The target is a YueH-like protein from Bacillaceae.

Target sequence: MKTRKSVVDGHELKIFLHENKKEELVLIAIPELEWSYALTYEEISNDFALLTESRMKERGIDSHEAAGFALRLLQWIREM

Starting antibody Fv, with each chain numbered sequentially: VH: QVQLVQSGAEVKKPGASVKVSCKASGYTLTSIFIHWVRQAPGQGLEWMGRIVLEDGETKYAPRLQDRVTMTRDTSTSTVYMELSSLRSEDTAVYYCARDGLRSLTLEYWGQGTTVTVSS VL: DVVMTQSPLSLPVTLGQPASISCKSSQSLVDHLGFTLLNWFQQRPGQSPRRLIYEGSRRDSGVPDRFSGSGSGTDFTLKISRVEAEDVGVYYCMQDTLESATFGQGTRLEIK

This is the structural model for those sequences.
């Protein structure tokens, strides 16, 4: 399990990441966004940026900040 | 609208250092990457490195890692690239560029800063 | 590091004719998540580079549909279906791992 921290548009986020390469899954938990998902590699490649932006916008986070964070989060996943 | 405005041209002697600035406007810098790319006269593009604006994390091209330093000032939305121990082959146009929404691909580019290293 | 090799390095073309630029990488540019880490840039004379294609085949906003990217693994192609005068410039492919980036040598497109 990897833990990351970020401040996005004044919101402090703690990000928990776990990758199961055998099952091709990534587990993502961001308590401040009330988000906990197990995502397949296909879901990450197709839907992830949109899903991340949607959750952040529901919390009132600026759309450009949300898009930037989605890229940052993707970077952390790729680094696993 | 994203704009990246770079500092003006520099003339340096071998052995000196240069520090080029890149000011971003139109968006906050907290969760984005700024890259530096240079181009020697008549030559192709060379990636130098990148900095994450939020936490200052850097990655540098292996050929340059001993001489390049990237920093940021979030209060002014400005990033800096400093190249030390300058040589004549460091004569180039230096660009900053910012990632877009979908990938770490240099979507927005600054106007370029000419650095000339001559004895 | 990943080596990016373009061909041809010089591409004279007649207006209205197709053009094709090859880019080869020393290792696969498809990561374990399925992302294609290959991008194409255009640099017109005297201008900053402009992104054309990202993720191997996705056209940037405002890029004419006569530009297309294709390829797999280590072999990639940028095509211009009908070359226009405004297409003169140098074209670069670039790999984009999250650790680093590498450009090809560039392909100079000229109208003959």

Every structure and every verdict on binding here comes from computation, and none from experiment.

## Step 1: VH S103D

The replacement S103D, in CDR-H3, is expected to help. VH Ser103 only grazes target Leu71, and aspartate does the same. Elsewhere, VL Asp31 loses its salt bridge to target Arg78, so the contacts do not explain why adding a negative charge here is favored. Asp103 enters the working design, against which the next variant is compared.

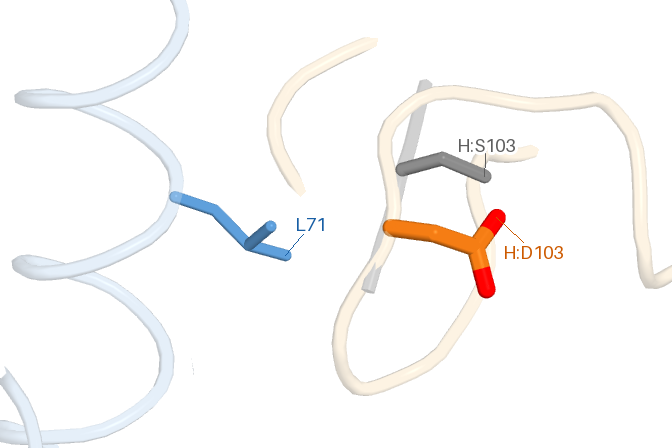
VH S103D beside target Leu71, with the old side chain in gray, the new one in orange and the target in blue. Throughout, dashed lines are the polar contacts of just the one model drawn; a bond that most other predictions lack is treated as absent in the text.

## Step 2: VL L33I

In CDR-L1, L33I makes no appreciable difference to predicted binding. VL Leu33 rests against target Tyr41, Ile77 and Arg78. Isoleucine, equal in size but branched closer to the backbone, keeps Tyr41 and exchanges the other partners for target Ile44. This looks like an even trade of packing, and the working design keeps leucine.

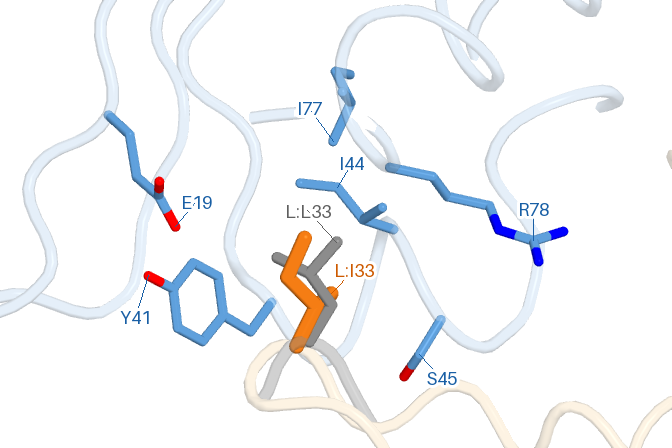
VL L33I among target Glu19, Tyr41, Ile44, Ser45, Ile77 and Arg78.

## Step 3: VH E54H

With E54H in CDR-H2, the antibody is less likely to bind, by the model. VH Glu54 hydrogen-bonds to target Ser6 and forms a salt bridge with target Arg72. Histidine preserves the hydrogen bond but has no negative charge to offer the arginine, a plausible reason for the decline.

Distant contacts also shift. VL Asp31 and His32 engage target Arg78, while VL Glu99 comes near the like-charged target Glu79. VL Phe35 leaves target Ile44, and VL Arg58 loses its hydrogen bond to the backbone of target Asn46. These changes may contribute too. Glu54 stays.

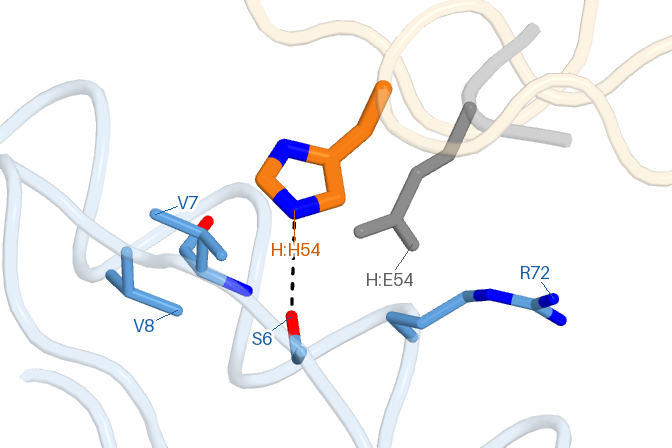
VH E54H with target Ser6, Val7, Val8 and Arg72.

## Step 4: VH D103F

Back in CDR-H3, D103F is expected to hurt badly. VH Asp103 makes only marginal contact with target Leu71, yet with phenylalanine the model cannot place the antibody reliably, leaving no new contacts to interpret. The loop may have trouble accommodating a large nonpolar ring where a small polar group sat. The replacement is dropped.

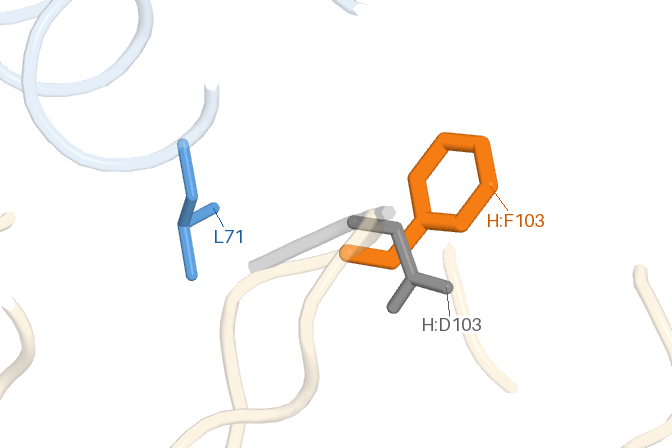
VH D103F near target Leu71.

## Step 5: VH R102L

One position earlier in the same loop, R102L makes binding far less likely, by the model. VH Arg102 lies against target Ala49 and Leu50 and forms a salt bridge with target Glu53. Arginine suits such a mixed helical surface because it carries a charged tip on a hydrocarbon stem.

The leucine variant yields no dependable structure of the complex. Leucine cannot be a polar partner for Glu53, which may account for the loss. The working design retains Arg102.

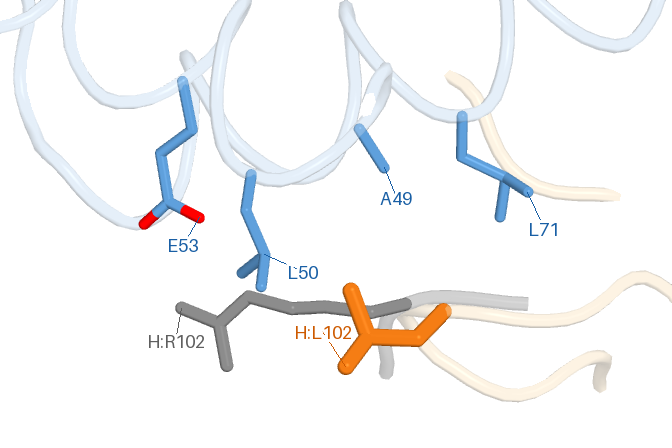
VH R102L with target Ala49, Leu50, Glu53 and Leu71.

## Step 6: VL L33F

The model expects L33F, in CDR-L1, to help. Where VL Leu33 meets target Tyr41, Ile77 and Arg78, phenylalanine covers the helical residues Tyr41, Ile44 and Ile77 and reaches Glu19 and Val26 on the target's strands. Its backbone also hydrogen-bonds to target Ser45.

The broader packing, the backbone bond or both may outweigh what is given up, which includes the hydrogen bond from VL Arg58 to the backbone of target Asn46. Phe33 is carried forward.

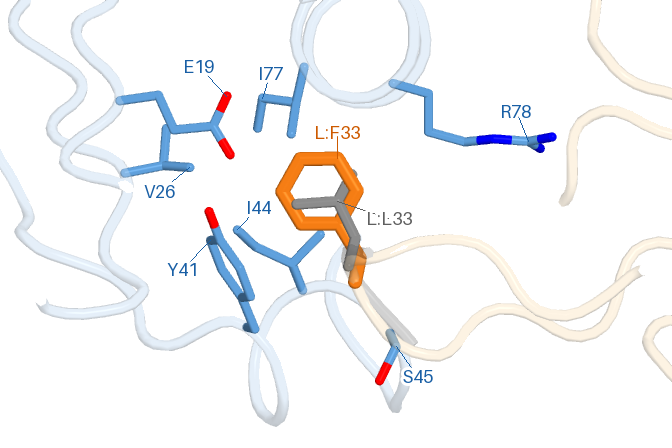
VL L33F among target Glu19, Val26, Tyr41, Ile44, Ser45, Ile77 and Arg78.

## Step 7: VH D99N and VL L37F/L98P

Three replacements come together: D99N in CDR-H3 and L37F/L98P in CDR-L1 and CDR-L3. As a set, they are expected to help.

VH residue 99 loses its charge but remains at the fringe of target Leu71. VL Leu37 scarcely reaches target Arg78, whereas Phe37 packs against it, and aromatic rings generally pair well with arginine. VL Pro98 keeps the contact that leucine has with Arg78, exchanges target Gln75 for Glu79, and may stiffen its loop. Elsewhere, VH Ser31 settles against target Gly68, and VH Arg50 approaches the like-charged target Arg72.

No single replacement can be credited, and all three join the working design.

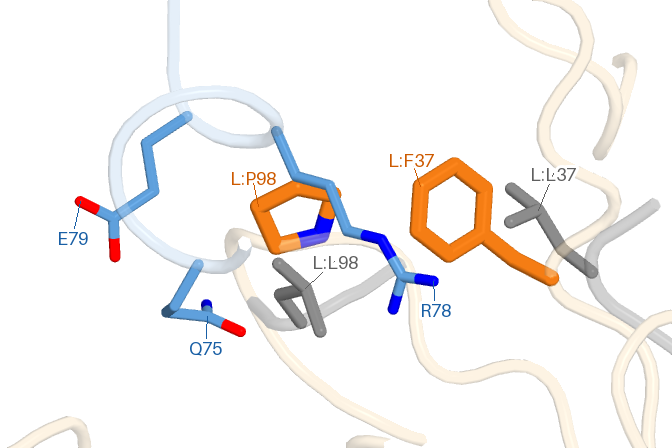
VL L37F/L98P with target Gln75, Arg78 and Glu79.

## Step 8: VH T30K

Predicted binding holds steady with T30K in CDR-H1. VH Thr30 both touches and hydrogen-bonds to target Glu65, and lysine substitutes a salt bridge to the same residue. The charge pair may merely repay the lost contacts and the cost of ordering a long, flexible side chain. Threonine remains.

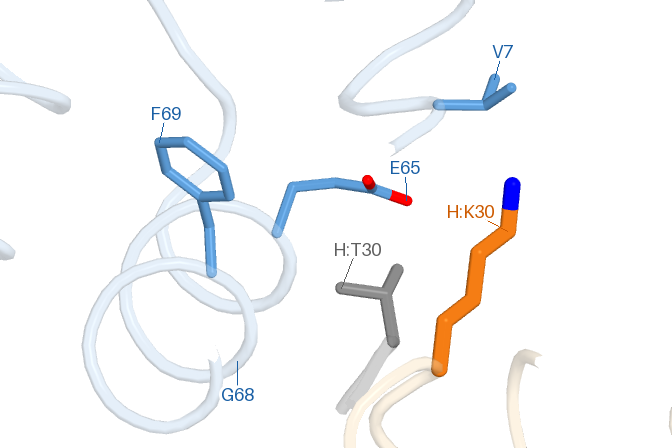
VH T30K with target Val7, Glu65, Gly68 and Phe69.

## Step 9: VH S31E

Next along CDR-H1, S31E is expected neither to help nor to hurt. VH Ser31 sits against target Gly68 and hydrogen-bonds to its backbone. Glutamate gives up that bond but still touches Gly68, adds packing and a salt bridge with target Arg72, and hydrogen-bonds to target Ser6.

Meanwhile, VH Glu54 loses its hydrogen bonds to Ser6 and the backbone of target Val7. The two glutamates seem to compete for one patch, which could cancel the gain. The working design is unchanged.

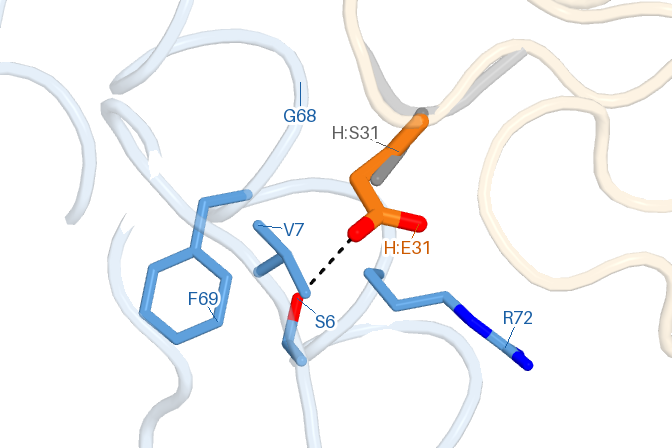
VH S31E with target Ser6, Val7, Gly68, Phe69 and Arg72.

## Step 10: VH S31G

At the same position, S31G makes the antibody more likely to bind, by the model. Glycine lacks serine's hydrogen bond to target Gly68 and only brushes Gly68 and Leu71. Its neighbors, however, do more: VH Thr28 now meets target His64 and hydrogen-bonds to target Glu65, while VH Thr30 rests on Gly68. VH Arg50 also no longer crowds target Arg72.

Removing the side chain probably lets the loop fit more closely along the target helix. Gly31 is adopted.

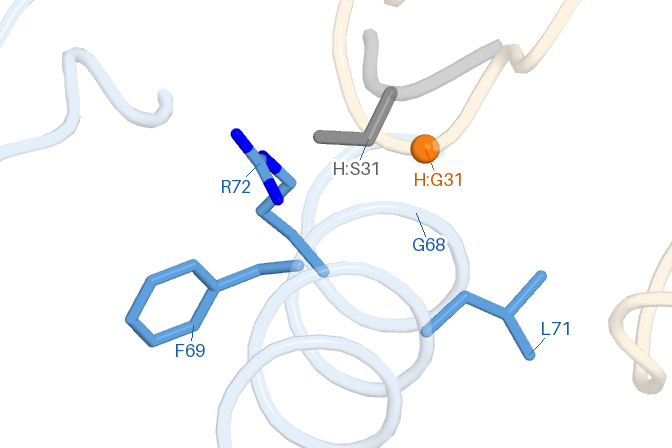
VH S31G beside target Gly68, Phe69, Leu71 and Arg72.

## Step 11: VH L101Y

The CDR-H3 replacement L101Y is predicted to be neutral. VH Leu101 has only a glancing contact with target Leu71, while the larger tyrosine lies against target Ala67. An alanine offers little surface to bury, perhaps too little to matter. Leucine is kept.

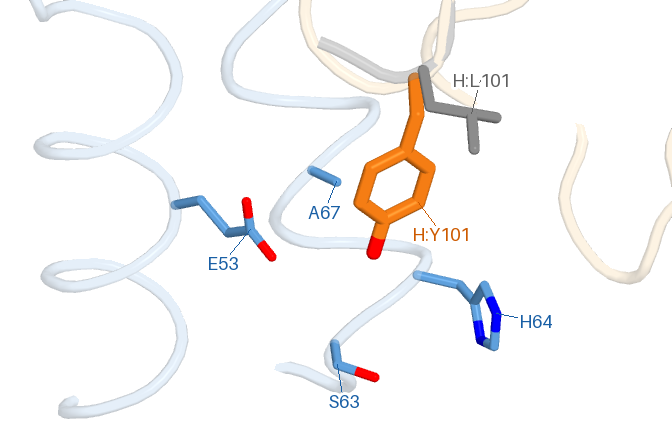
VH L101Y with target Glu53, Ser63, His64 and Ala67.

## Step 12: VH L101E

Placing a charge there with L101E leaves the prediction much as it was. Leucine skims target Leu71, and glutamate skims both Ala67 and Leu71. Since aliphatic, aromatic and acidic side chains fare alike, this position appears to contribute little. The working design continues with VH Leu101.

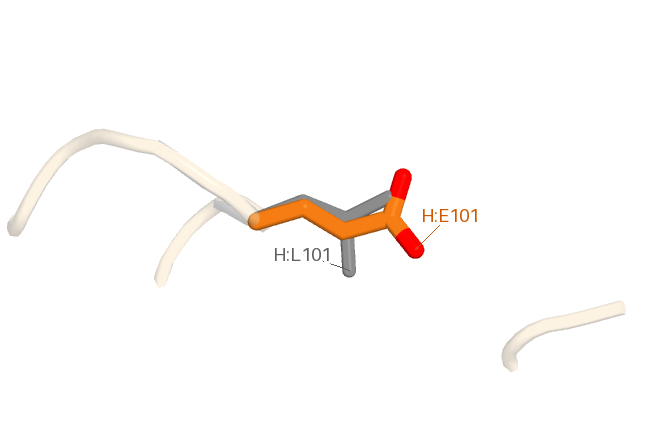
VH L101E, with no target residue close enough to be drawn.

## Step 13: VL F33S

With F33S in CDR-L1, the antibody is about as likely to bind as before, by the model. Serine loses the ring's contacts with target Glu19, Val26, Ile44 and Ile77, retaining only the Tyr41 contact and the backbone hydrogen bond to target Ser45. VH Thr28 also releases target His64 and Glu65, and VH Leu104 leaves target Arg78.

The contacts do not explain why so many losses cost so little. One possibility is that the backbone bond, seen with phenylalanine and serine but not with leucine or isoleucine, matters more than bulk. VL Phe33 stays in place.

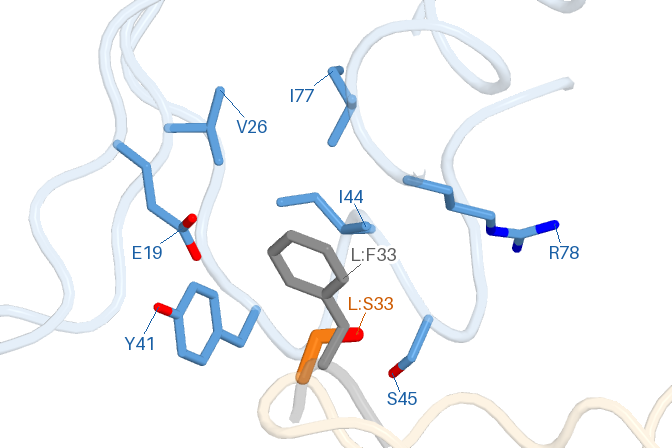
VL F33S among target Glu19, Val26, Tyr41, Ile44, Ser45, Ile77 and Arg78.

## Step 14: VH G31P

In CDR-H1, G31P is expected to hurt. Proline makes fuller contact with target Gly68 than glycine does, and VH Leu29 now reaches target His64. However, VH Thr28 loses both His64 and Glu65, and VH Thr30 parts from target Phe69. Proline restricts the backbone, and it may deny the loop the shape that positions these threonines. Glycine is retained.

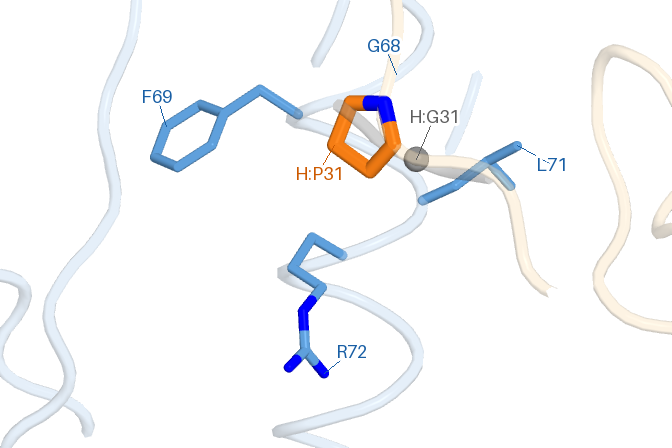
VH G31P beside target Gly68, Phe69, Leu71 and Arg72.

## Step 15: VH R102H

Little change in binding is expected from R102H in CDR-H3. Like VH Arg102, histidine leans on target Leu50, and it replaces the salt bridge to target Glu53 with a hydrogen bond. Set beside the leucine variant, this suggests that the position needs a polar partner for Glu53, though not necessarily a charged one. The working design keeps arginine.

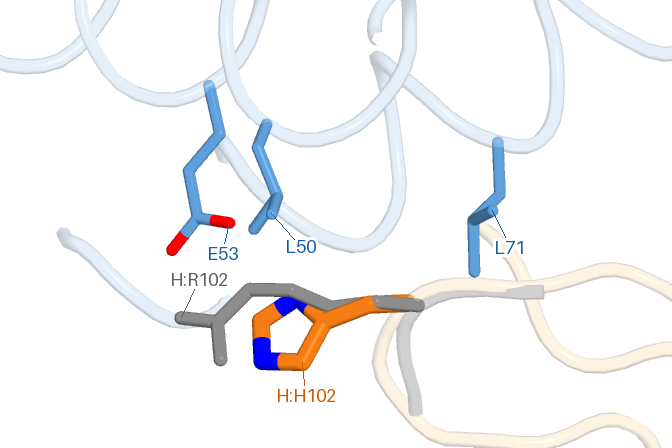
VH R102H with target Leu50, Glu53 and Leu71.

## Step 16: VH D55N

Removing a CDR-H2 charge with D55N has no clear effect on modelled binding. VH Asp55 forms a salt bridge with target Arg72, which asparagine hardly contacts. VH Glu57 loses its own bridge to Arg72, and VH Thr28 its hydrogen bond to target Glu65. VH Glu54 pairs with Arg72 instead, so the acidic residues of this loop may partly cover for one another. Asp55 remains.

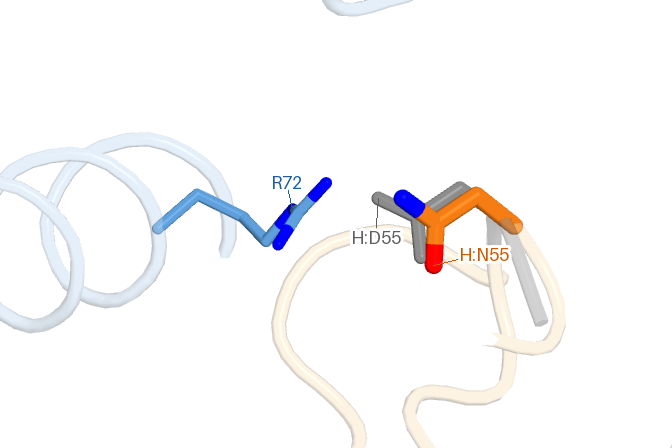
VH D55N next to target Arg72.

## The resulting design

The best design overall is the working design from step 10, carrying VH S31G/D99N/S103D and VL L33F/L37F/L98P. By the model, it is far more likely to bind than the start, and its interface is predicted with confidence.

Final sequences: VH: QVQLVQSGAEVKKPGASVKVSCKASGYTLTGIFIHWVRQAPGQGLEWMGRIVLEDGETKYAPRLQDRVTMTRDTSTSTVYMELSSLRSEDTAVYYCARNGLRDLTLEYWGQGTTVTVSS VL: DVVMTQSPLSLPVTLGQPASISCKSSQSLVDHFGFTFLNWFQQRPGQSPRRLIYEGSRRDSGVPDRFSGSGSGTDFTLKISRVEAEDVGVYYCMQDTPESATFGQGTRLEIK

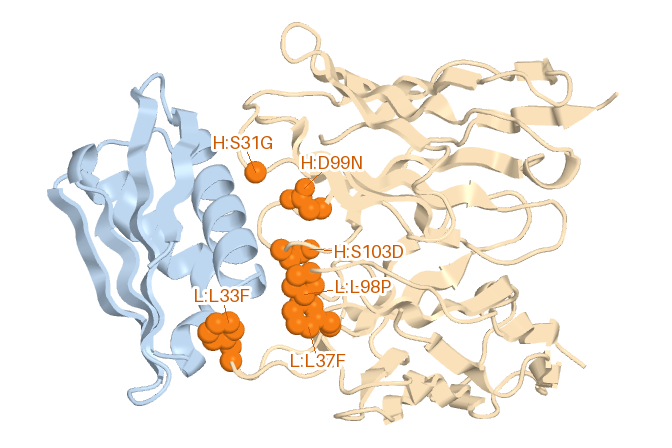
The whole final complex, with the target in pale blue, the antibody in pale orange and the side chains that differ from the start as orange spheres.

## What this target wants from a binder

The predictions favor different treatment for two target arginines. Arg72 is best met by an acidic CDR-H2, with VH Asp55 and Glu57 supplying salt bridges, VH Phe33 and Val52 packing alongside, and VH Glu54 holding target Ser6 and Val7. Arg78 is instead surrounded by aromatic and nonpolar groups: VL Phe35, Phe37 and Pro98, plus VH Leu104, which also covers target Leu71, Leu74 and Gln75.

For the target's glutamates, the model favors basic or hydrogen-bonding partners: VH Arg50 and Lys59 for Glu79, VL His32 for Glu19, and arginine or histidine at VH 102 for Glu53. Glycine at VH 31 appears to let VH Thr28 and Thr30 fit around target Glu65. Phenylalanine is favored over leucine at VL 33, although serine does about as well as phenylalanine, and aspartate is preferred at VH 103.

The predictions argue against leucine at VH 102 and phenylalanine at VH 103 most strongly, and also against proline at VH 31 and histidine at VH 54. They offer little reward for extra contacts that come at the expense of a neighbor's.